# Reading an acidic surface: a nanobody against a DUF3052 family protein

D23 is the residue to notice first. This aspartate sits on a helix of the target, and in the starting design three binder residues converge on it: R33 from CDR1, R47 from the framework and Y110 from CDR3. Nearby D20, E24 and D27 add more negative charge, while P21, P22, L26 and V38 offer greasier footing.

The target is a DUF3052 family protein from Dehalococcoidia bacterium, and the binder is a nanobody. Every structure here is modelled, and wherever this post speaks of better or worse binding, it reports a computer's prediction, not a measurement. Each variant is compared with the baseline, meaning the best design so far. Residues are numbered sequentially along each chain.

Target sequence: MSVLATLGLGADGVRAMLIDPPDEVLDEAGQLDPRPTVASSLQVAEPALQIAWWPQREELTAEGISKLAWMLSVVEGAKGWLVSDGDEESPTREELLAAVAESALRVEGETALDEGGFGVRLAVGEG

Starting binder sequence: QVQLVESGGGLVQAGGSLRLSCTASGRTSSIYRMAWFRQAPGKERDRVSAIQTRTGRTWYHDSVKGRFTISRDNAKNTVYLQMNSLKPEDTAVYYCAALVLEDISTYEFYNYWGQGTQVTVSS

Predicted complex (target, then binder):
Amino acid sequence: MSVLATLGLGADGVRAMLIDPPDEVLDEAGQLDPRPTVASSLQVAEPALQIAWWPQREELTAEGISKLAWMLSVVEGAKGWLVSDGDEESPTREELLAAVAESALRVEGETALDEGGFGVRLAVGEG
Amino acid sequence: QVQLVESGGGLVQAGGSLRLSCTASGRTSSIYRMAWFRQAPGKERDRVSAIQTRTGRTWYHDSVKGRFTISRDNAKNTVYLQMNSLKPEDTAVYYCAALVLEDISTYEFYNYWGQGTQVTVSS
Repeated sequence: MSVLATLGLGADGVRAMLIDPPDEVLDEAGQLDPRPTVASSLQVAEPALQIAWWPQREELTAEGISKLAWMLSVVEGAKGWLVSDGDEESPTREELLAAVAESALRVEGETALDEGGFGVRLAVGEG
Repeated sequence: QVQLVESGGGLVQAGGSLRLSCTASGRTSSIYRMAWFRQAPGKERDRVSAIQTRTGRTWYHDSVKGRFTISRDNAKNTVYLQMNSLKPEDTAVYYCAALVLEDISTYEFYNYWGQGTQVTVSS
């Protein structure tokens, strides 16, 4: 299954920013035009119209979520994704939702992925 | 600017075990992921397992899950592939590969490769 296609990332000529994606996603990214930009961590990522992040549990902090929110706020219409592969080392759906619950980010939608994977689509909320 | 040297291949009977090693040298701090690939005669090269150097997160092809384990010794810049319950279909040249990224990059596939080590599993 195509994770990026299922989440709607990289469609319509948009260059997505992918933060720490798994190997299968890197393979998929290599087939897109324009090819996504890849950052090894949230700290080195840059604002983009589409930003998808595969966080480790310890990275789901107020500081990390605030950086994601800031990046989304500087590009009009930007959308973010928090993505989990669904394995025991990845955040659960509940952990992803809890991390954004007290943040500037609004959940726009949720998408199931193969093998228990999950994506949460986000935008900066109107305050 | 990254060199990879594999070792540990050989001949083993079905059901047996081998441990492959891959030692990285050069600008090893730039390595984002390391992986094992394999290529059997007449077949395409396939990714077997991968490990992310920062987090230790691992990935396995379905055909090897539960039998193979990838691990890393950070002090030695060495990645291991423990291969248990080997089958004749695991026979291949095994390659170590590294994905080197700077801080941010347009995606590039694994860009540094070792010369490979032969694994042969007999019935």

## CDR1 facing D23, CDR2 facing D20

Problem: The first variant carries R33→M in CDR1 and S105→V in CDR3. R33 forms a salt bridge with target D23, hydrogen-bonds to the backbone of P21 and packs against P22, D23 and L26. S105 pairs backbone to backbone with V38. Does predicted binding to the target drop?

Solution: Yes, it is predicted to drop, and the baseline stays. The model settles on no reliable pose, so new contacts can't be read. Methionine has no charge to offer D23, which may contribute, but the two replacements are not separated.

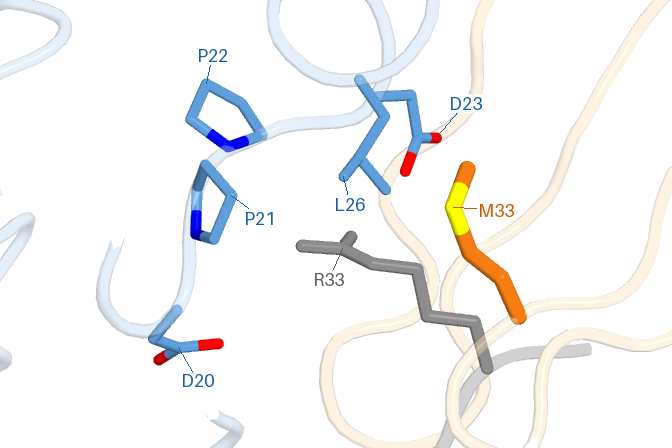
Close-up of R33→M near target residues D20, P21, P22, D23 and L26, with the old side chain in gray, the new one in orange and the target's residues in blue. Throughout, dashed lines are the polar contacts of just the one model drawn; some don't hold up in repeat predictions, and the text doesn't count them.

Problem: Next comes Q52→N in CDR2, alone. Q52 hydrogen-bonds to target D20. Is the replacement expected to be affinity-enhancing or affinity-reducing?

Solution: Expected to be enhancing, and by a large margin. N52 joins the baseline. Asparagine is one carbon shorter but carries the same amide, and it keeps the hydrogen bond to D20. The contact is the same before and after, so it doesn't explain the size of the gain.

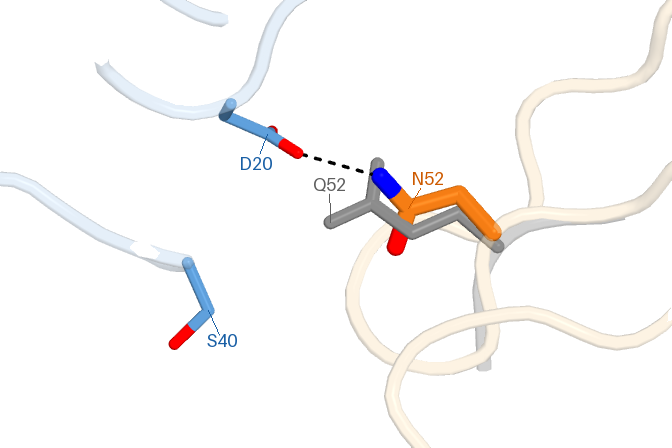
Close-up of Q52→N near target residues D20 and S40.

## Along CDR3, with a stop in CDR2

Problem: Y110→N changes a CDR3 tyrosine that hydrogen-bonds to target D23. We need a binder at least as good as the baseline. Does this variant clear the bar?

Solution: No, it is predicted to fall far short, so Y110 stays. The binder adopts a different pose, in which N110 has no lasting contact with the target. Asparagine is polar but much smaller and lacks the aromatic ring, so it probably cannot fill tyrosine's role here.

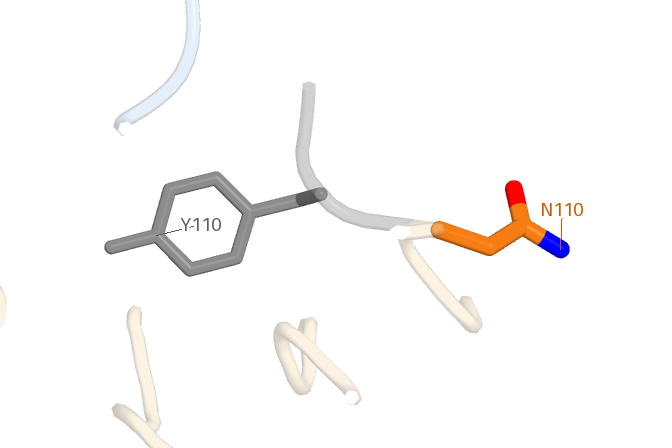
Close-up of Y110→N, the old binder laid onto the new pose, with no target residue close enough to be drawn.

Problem: Imagine a version of the baseline that differs only by T53→L in CDR2 and D103→S in CDR3. T53 has no lasting target contact, while D103 packs against V44. How would its affinity compare?

Solution: Higher than the baseline's, the model predicts, so L53 and S103 are both carried forward. L53 still makes no lasting contact, and S103 only grazes V38. These contacts don't explain the gain, and nothing here shows which replacement matters.

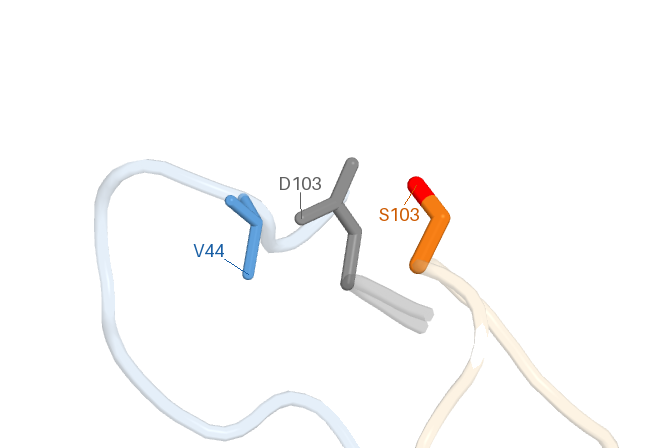
Close-up of D103→S near target residue V44.

Problem: E108→D shortens an acidic CDR3 side chain that has no lasting contact with the target. Is it likely to strengthen binding?

Solution: No, it probably weakens it, according to the prediction, and E108 stays. D108 touches nothing lasting either, but contacts shift elsewhere. R47 now packs on L26, A50 on D23, and the backbone of E102 hydrogen-bonds to S40. In exchange, N52 loses its bond to D20, R54 its bond to the backbone of S40, and R33 its packing on L26. The charge is unchanged, so the shorter side chain may act indirectly, through the loop.

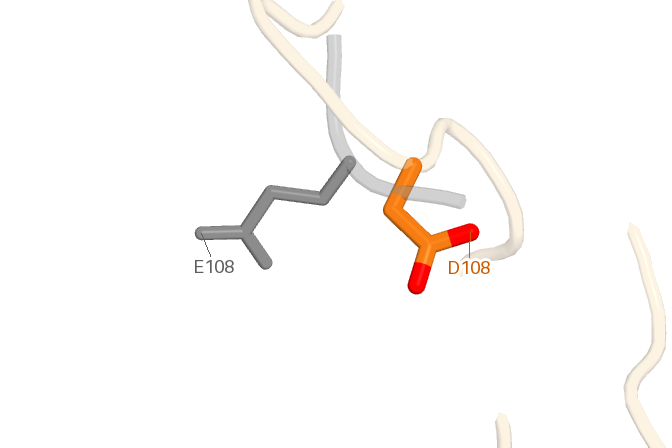
Close-up of E108→D, with no target residue close enough to be drawn.

## The CDR2 arginines

Problem: This variant pairs R54→K with R57→Y. R54 forms salt bridges with target D20 and E59, hydrogen-bonds to the backbone of S40 and packs on S41. R57 forms salt bridges with D85, D87 and E89. True or false: the pair would cost the binder some of its binding?

Solution: True; a large loss is predicted, and both arginines stay. No trustworthy pose emerges. Lysine keeps the positive charge at 54, whereas tyrosine removes it at 57, opposite three acids. That makes the second replacement a plausible culprit, though not a proven one.

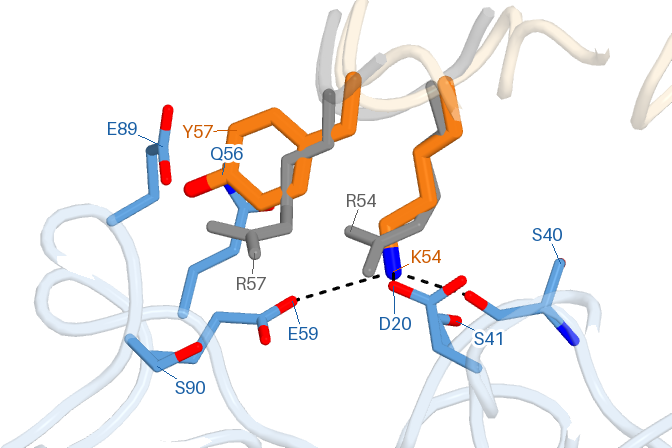
Close-up of R54→K and R57→Y near target residues D20, S40, S41, Q56, E59, E89 and S90.

Problem: Now N52→R is combined with R57→Q. N52 hydrogen-bonds to D20, and R57 has the same three acidic partners as before. Judge the variant: does predicted binding drop?

Solution: Yes, it is predicted to drop sharply, and the baseline is unchanged. Again the modelled placement is too uncertain to read. Arginine adds a positive charge near D20, yet that doesn't rescue the pair. Glutamine is polar but uncharged, so it cannot replace R57's salt bridges.

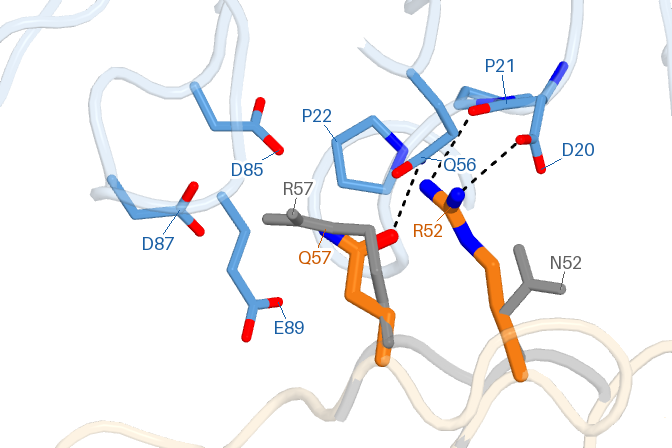
Close-up of N52→R and R57→Q near target residues D20, P21, P22, Q56, D85, D87 and E89.

## CDR1 and its partners

Problem: Y32→F and R33→V alter neighbouring CDR1 residues. Y32 hydrogen-bonds to target D20 and packs on S40. R33 now forms salt bridges with both D20 and D23, bonds to the backbone of P21 and packs on L26. Is the pair expected to be affinity-enhancing or affinity-reducing?

Solution: Expected to be strongly reducing, so both residues stay. The model offers no dependable pose. Phenylalanine keeps the ring but loses the hydroxyl, and valine loses the charge, so together they strip polar partners from an acidic patch.

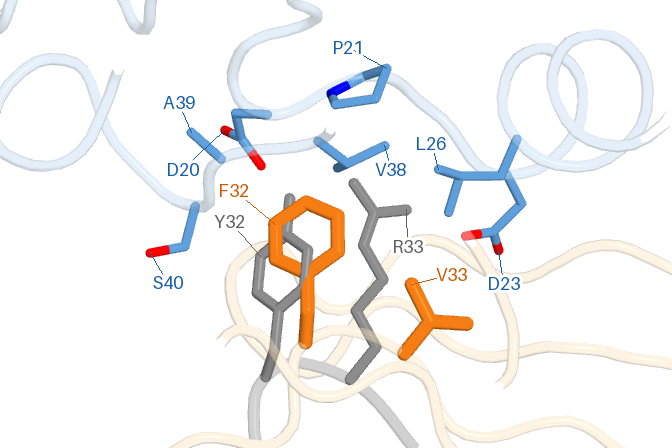
Close-up of Y32→F and R33→V near target residues D20, P21, D23, L26, V38, A39 and S40.

Problem: R33→M returns, this time with Y107→F in CDR3. R33's contacts are those just described. Y107 packs on L26, A29, G30 and V38, and its backbone pairs with that of P36. Would this variant be at least as good as the baseline?

Solution: No, it is predicted to fall far short, and the baseline holds. The pose is again unresolved. Phenylalanine keeps most of tyrosine's bulk, so the lost charge at 33 looks the likelier problem, but the pair can't settle it.

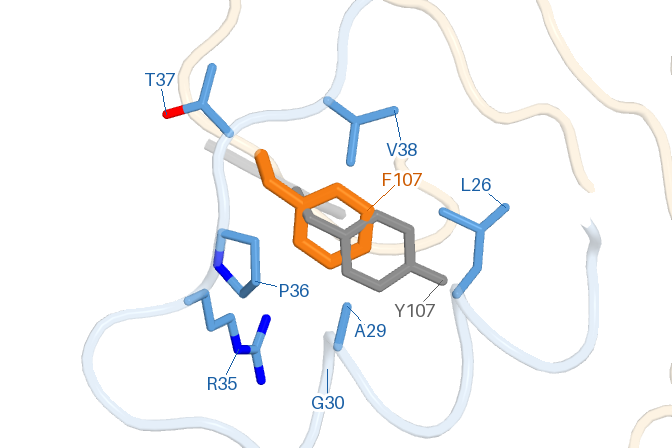
Close-up of Y107→F near target residues L26, A29, G30, R35, P36, T37 and V38.

Problem: Imagine the baseline with only Y32→N and W59→K changed. Y32 touches D20 and S40; W59, in CDR2, hydrogen-bonds to E24 and packs against it. How would the affinity compare?

Solution: Much lower, by prediction, so Y32 and W59 remain. No pose can be relied on. Both replacements remove an aromatic ring, and lysine's positive charge near E24 evidently doesn't make up for the combined loss.

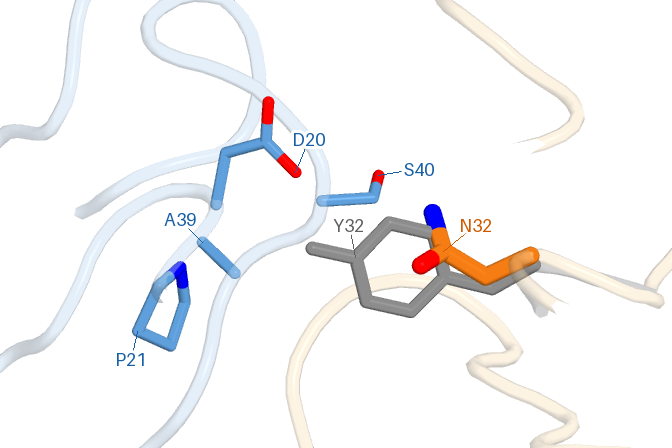
Close-up of Y32→N near target residues D20, P21, A39 and S40.

## CDR2 again, then CDR3 beside R35

Problem: R54→H and R57→I change both CDR2 arginines once more. R54 still reaches D20, E59, S40 and S41, and R57 still pairs with D85, D87 and E89. Is this likely to strengthen binding?

Solution: No, it probably weakens it greatly, the model suggests, and the baseline stands. The pose is too uncertain to interpret. Isoleucine brings no charge to the acids facing position 57, a likely part of the trouble.

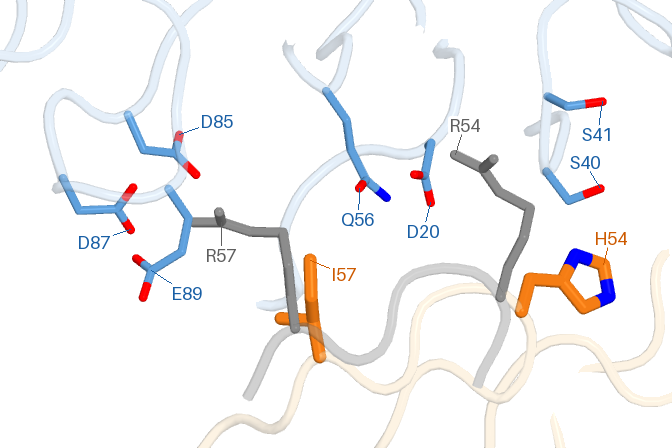
Close-up of R54→H and R57→I near target residues D20, S40, S41, Q56, D85, D87 and E89.

Problem: R54→S is joined by Y107→D. R54 makes the salt bridges and S40 bond already described, while Y107 packs on L26, A29, G30 and V38 and pairs through its backbone with P36. True or false: this variant would cost the binder some of its binding?

Solution: False; it is predicted to gain binding, and S54 and D107 join the baseline. S54 has no lasting contact, and D107 only brushes R35. The pose shifts: A50 now packs on D23 and W59 on P22, while R57 loses D87 and E89 and R33 loses L26. D62 also sits near E115, a like charge. The contacts don't explain the gain, nor divide it between the replacements.

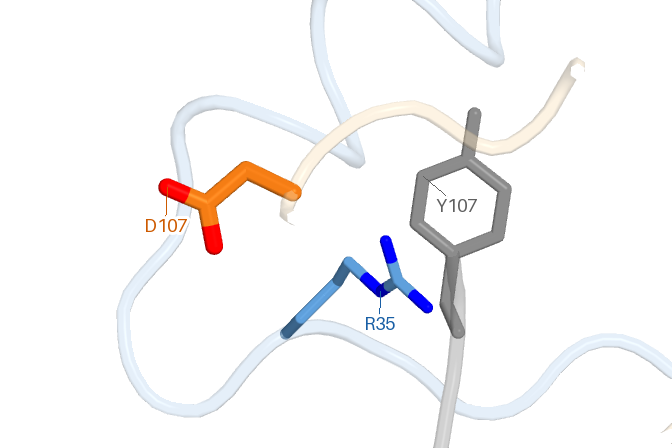
Close-up of Y107→D, the old binder laid onto the new pose, near target residue R35.

## CDR1, one residue at a time

Problem: R33→I is tested alone. R33 forms salt bridges with D20 and D23 and hydrogen-bonds to the backbone of P21. Does predicted binding drop?

Solution: Yes, steeply, in the model's estimate, so R33 stays. No reliable pose appears. With no second replacement to blame, the result points to position 33 itself: isoleucine is greasy and uncharged, a poor match for two aspartates.

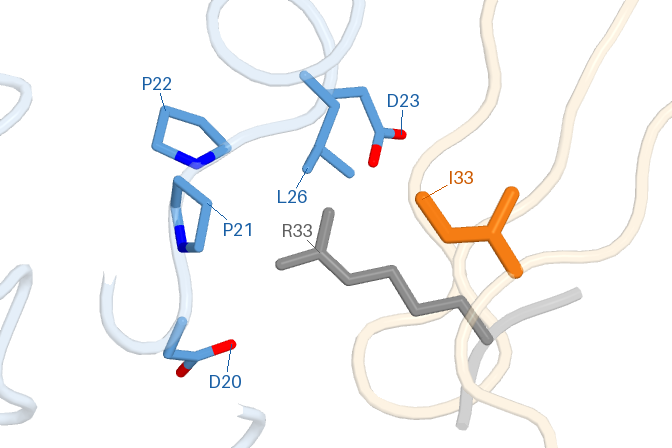
Close-up of R33→I near target residues D20, P21, P22, D23 and L26.

Problem: Y32→E, also alone, puts an acid where a tyrosine bonds to D20 and packs on S40. Is it expected to enhance or reduce affinity?

Solution: Expected to be reducing; Y32 stays. E32 sits close to D20, like charge beside like charge, which probably disfavors the contact. The pose shifts too: N52 loses its bond to D20, and W59 trades P22 for E24. R47 gains packing on L26 and R57 regains D87, but these don't compensate.

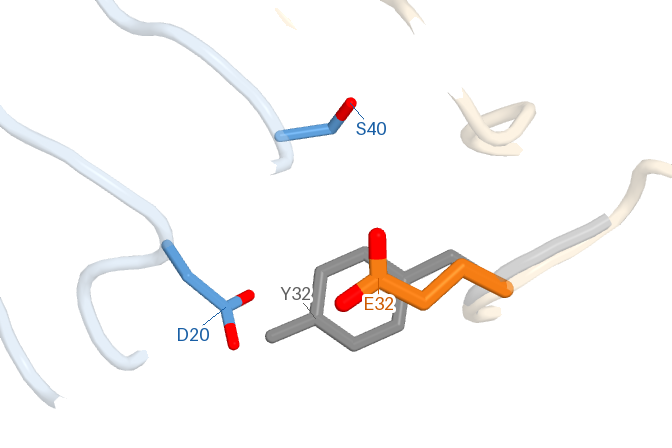
Close-up of Y32→E, the old binder laid onto the new pose, near target residues D20 and S40.

Problem: R33→H replaces the same arginine, with its links to D20, D23 and P21, by a smaller ring that is mostly uncharged at neutral pH. Would this variant match the baseline?

Solution: No, the prediction puts it far below, and R33 is kept. The pose cannot be trusted. Histidine's shorter reach and weaker charge probably leave the aspartates poorly answered.

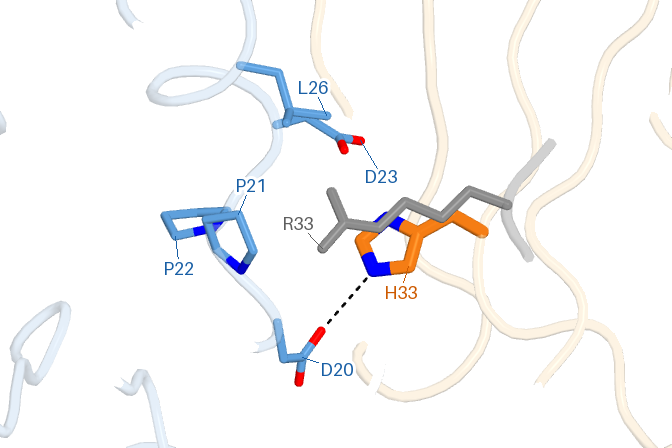
Close-up of R33→H near target residues D20, P21, P22, D23 and L26.

## CDR3 from L99 to D107

Problem: Imagine the baseline with only L99→T and D107→E changed. L99 lightly touches L26, and D107 lightly touches R35. How would the affinity compare?

Solution: Lower, the model predicts, so the baseline is kept. T99 has no lasting contact, and E107 still just brushes R35. In the shifted pose, Y32 packs on D20 and R57 reaches D87 and E89, but A50 loses D23, N52 loses D20 and W59 loses P22. Those losses may matter; which replacement causes them is unclear.

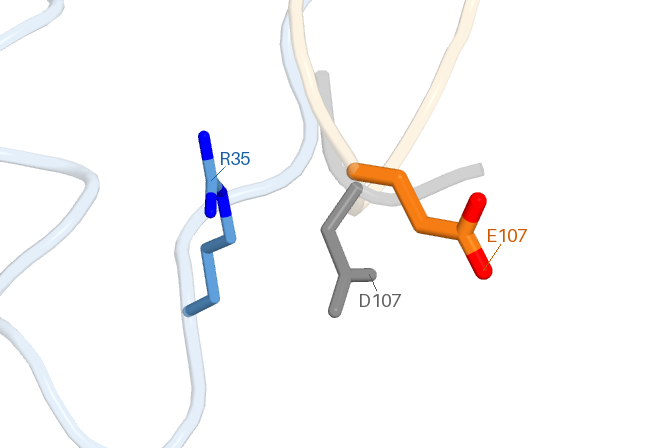
Close-up of D107→E, the old binder laid onto the new pose, near target residue R35.

## The final design

The best design is therefore the baseline from the R54→S and Y107→D variant. It differs from the start by Q52→N, T53→L, R54→S, D103→S and Y107→D, and it is predicted to bind far better, with moderate confidence in the modelled interface.

Final binder sequence: QVQLVESGGGLVQAGGSLRLSCTASGRTSSIYRMAWFRQAPGKERDRVSAINLSTGRTWYHDSVKGRFTISRDNAKNTVYLQMNSLKPEDTAVYYCAALVLESISTDEFYNYWGQGTQVTVSS

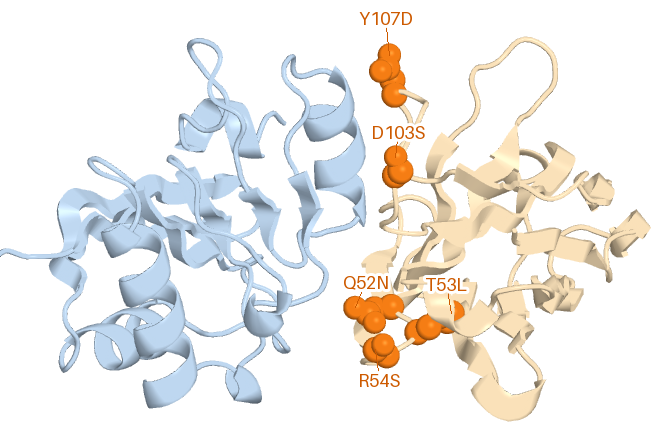
The whole final complex, target in pale blue and binder in pale orange, with the side chains that differ from the start shown as orange spheres.

## What this target wants from a binder

The predictions favor positive charge facing the acidic patch. R33 is the clearest case: isoleucine and histidine each fail alone, and methionine and valine fail in company. Keep arginine there. R47, never varied, pairs with D23 and D27 and is sensibly left alone. R57 faces D85 and bonds to S90; tyrosine, glutamine and isoleucine all do badly there, though always alongside another replacement.

Around that charge, the predictions favor polar aromatics. Y110 bonds to D23, and asparagine cannot stand in for it. Y32 bonds to D20, where an acid is unwelcome; phenylalanine and asparagine also lose, but only in pairs. W59 packs on P22 and D23, and its one replacement, lysine, came paired too. At 52, a small amide suits D20. In CDR3, L101 and F109 cover the greasier ground around V38 and L26.

Not every contact deserves protection. R54 gives up its salt bridges, and Y107 its broad packing, in a variant predicted to improve. Conversely, E108 touches nothing lasting, yet shortening it is predicted to hurt. Avoid removing charge opposite D20 and D23, avoid placing acids beside D20, and treat contact lists as a guide rather than a full explanation.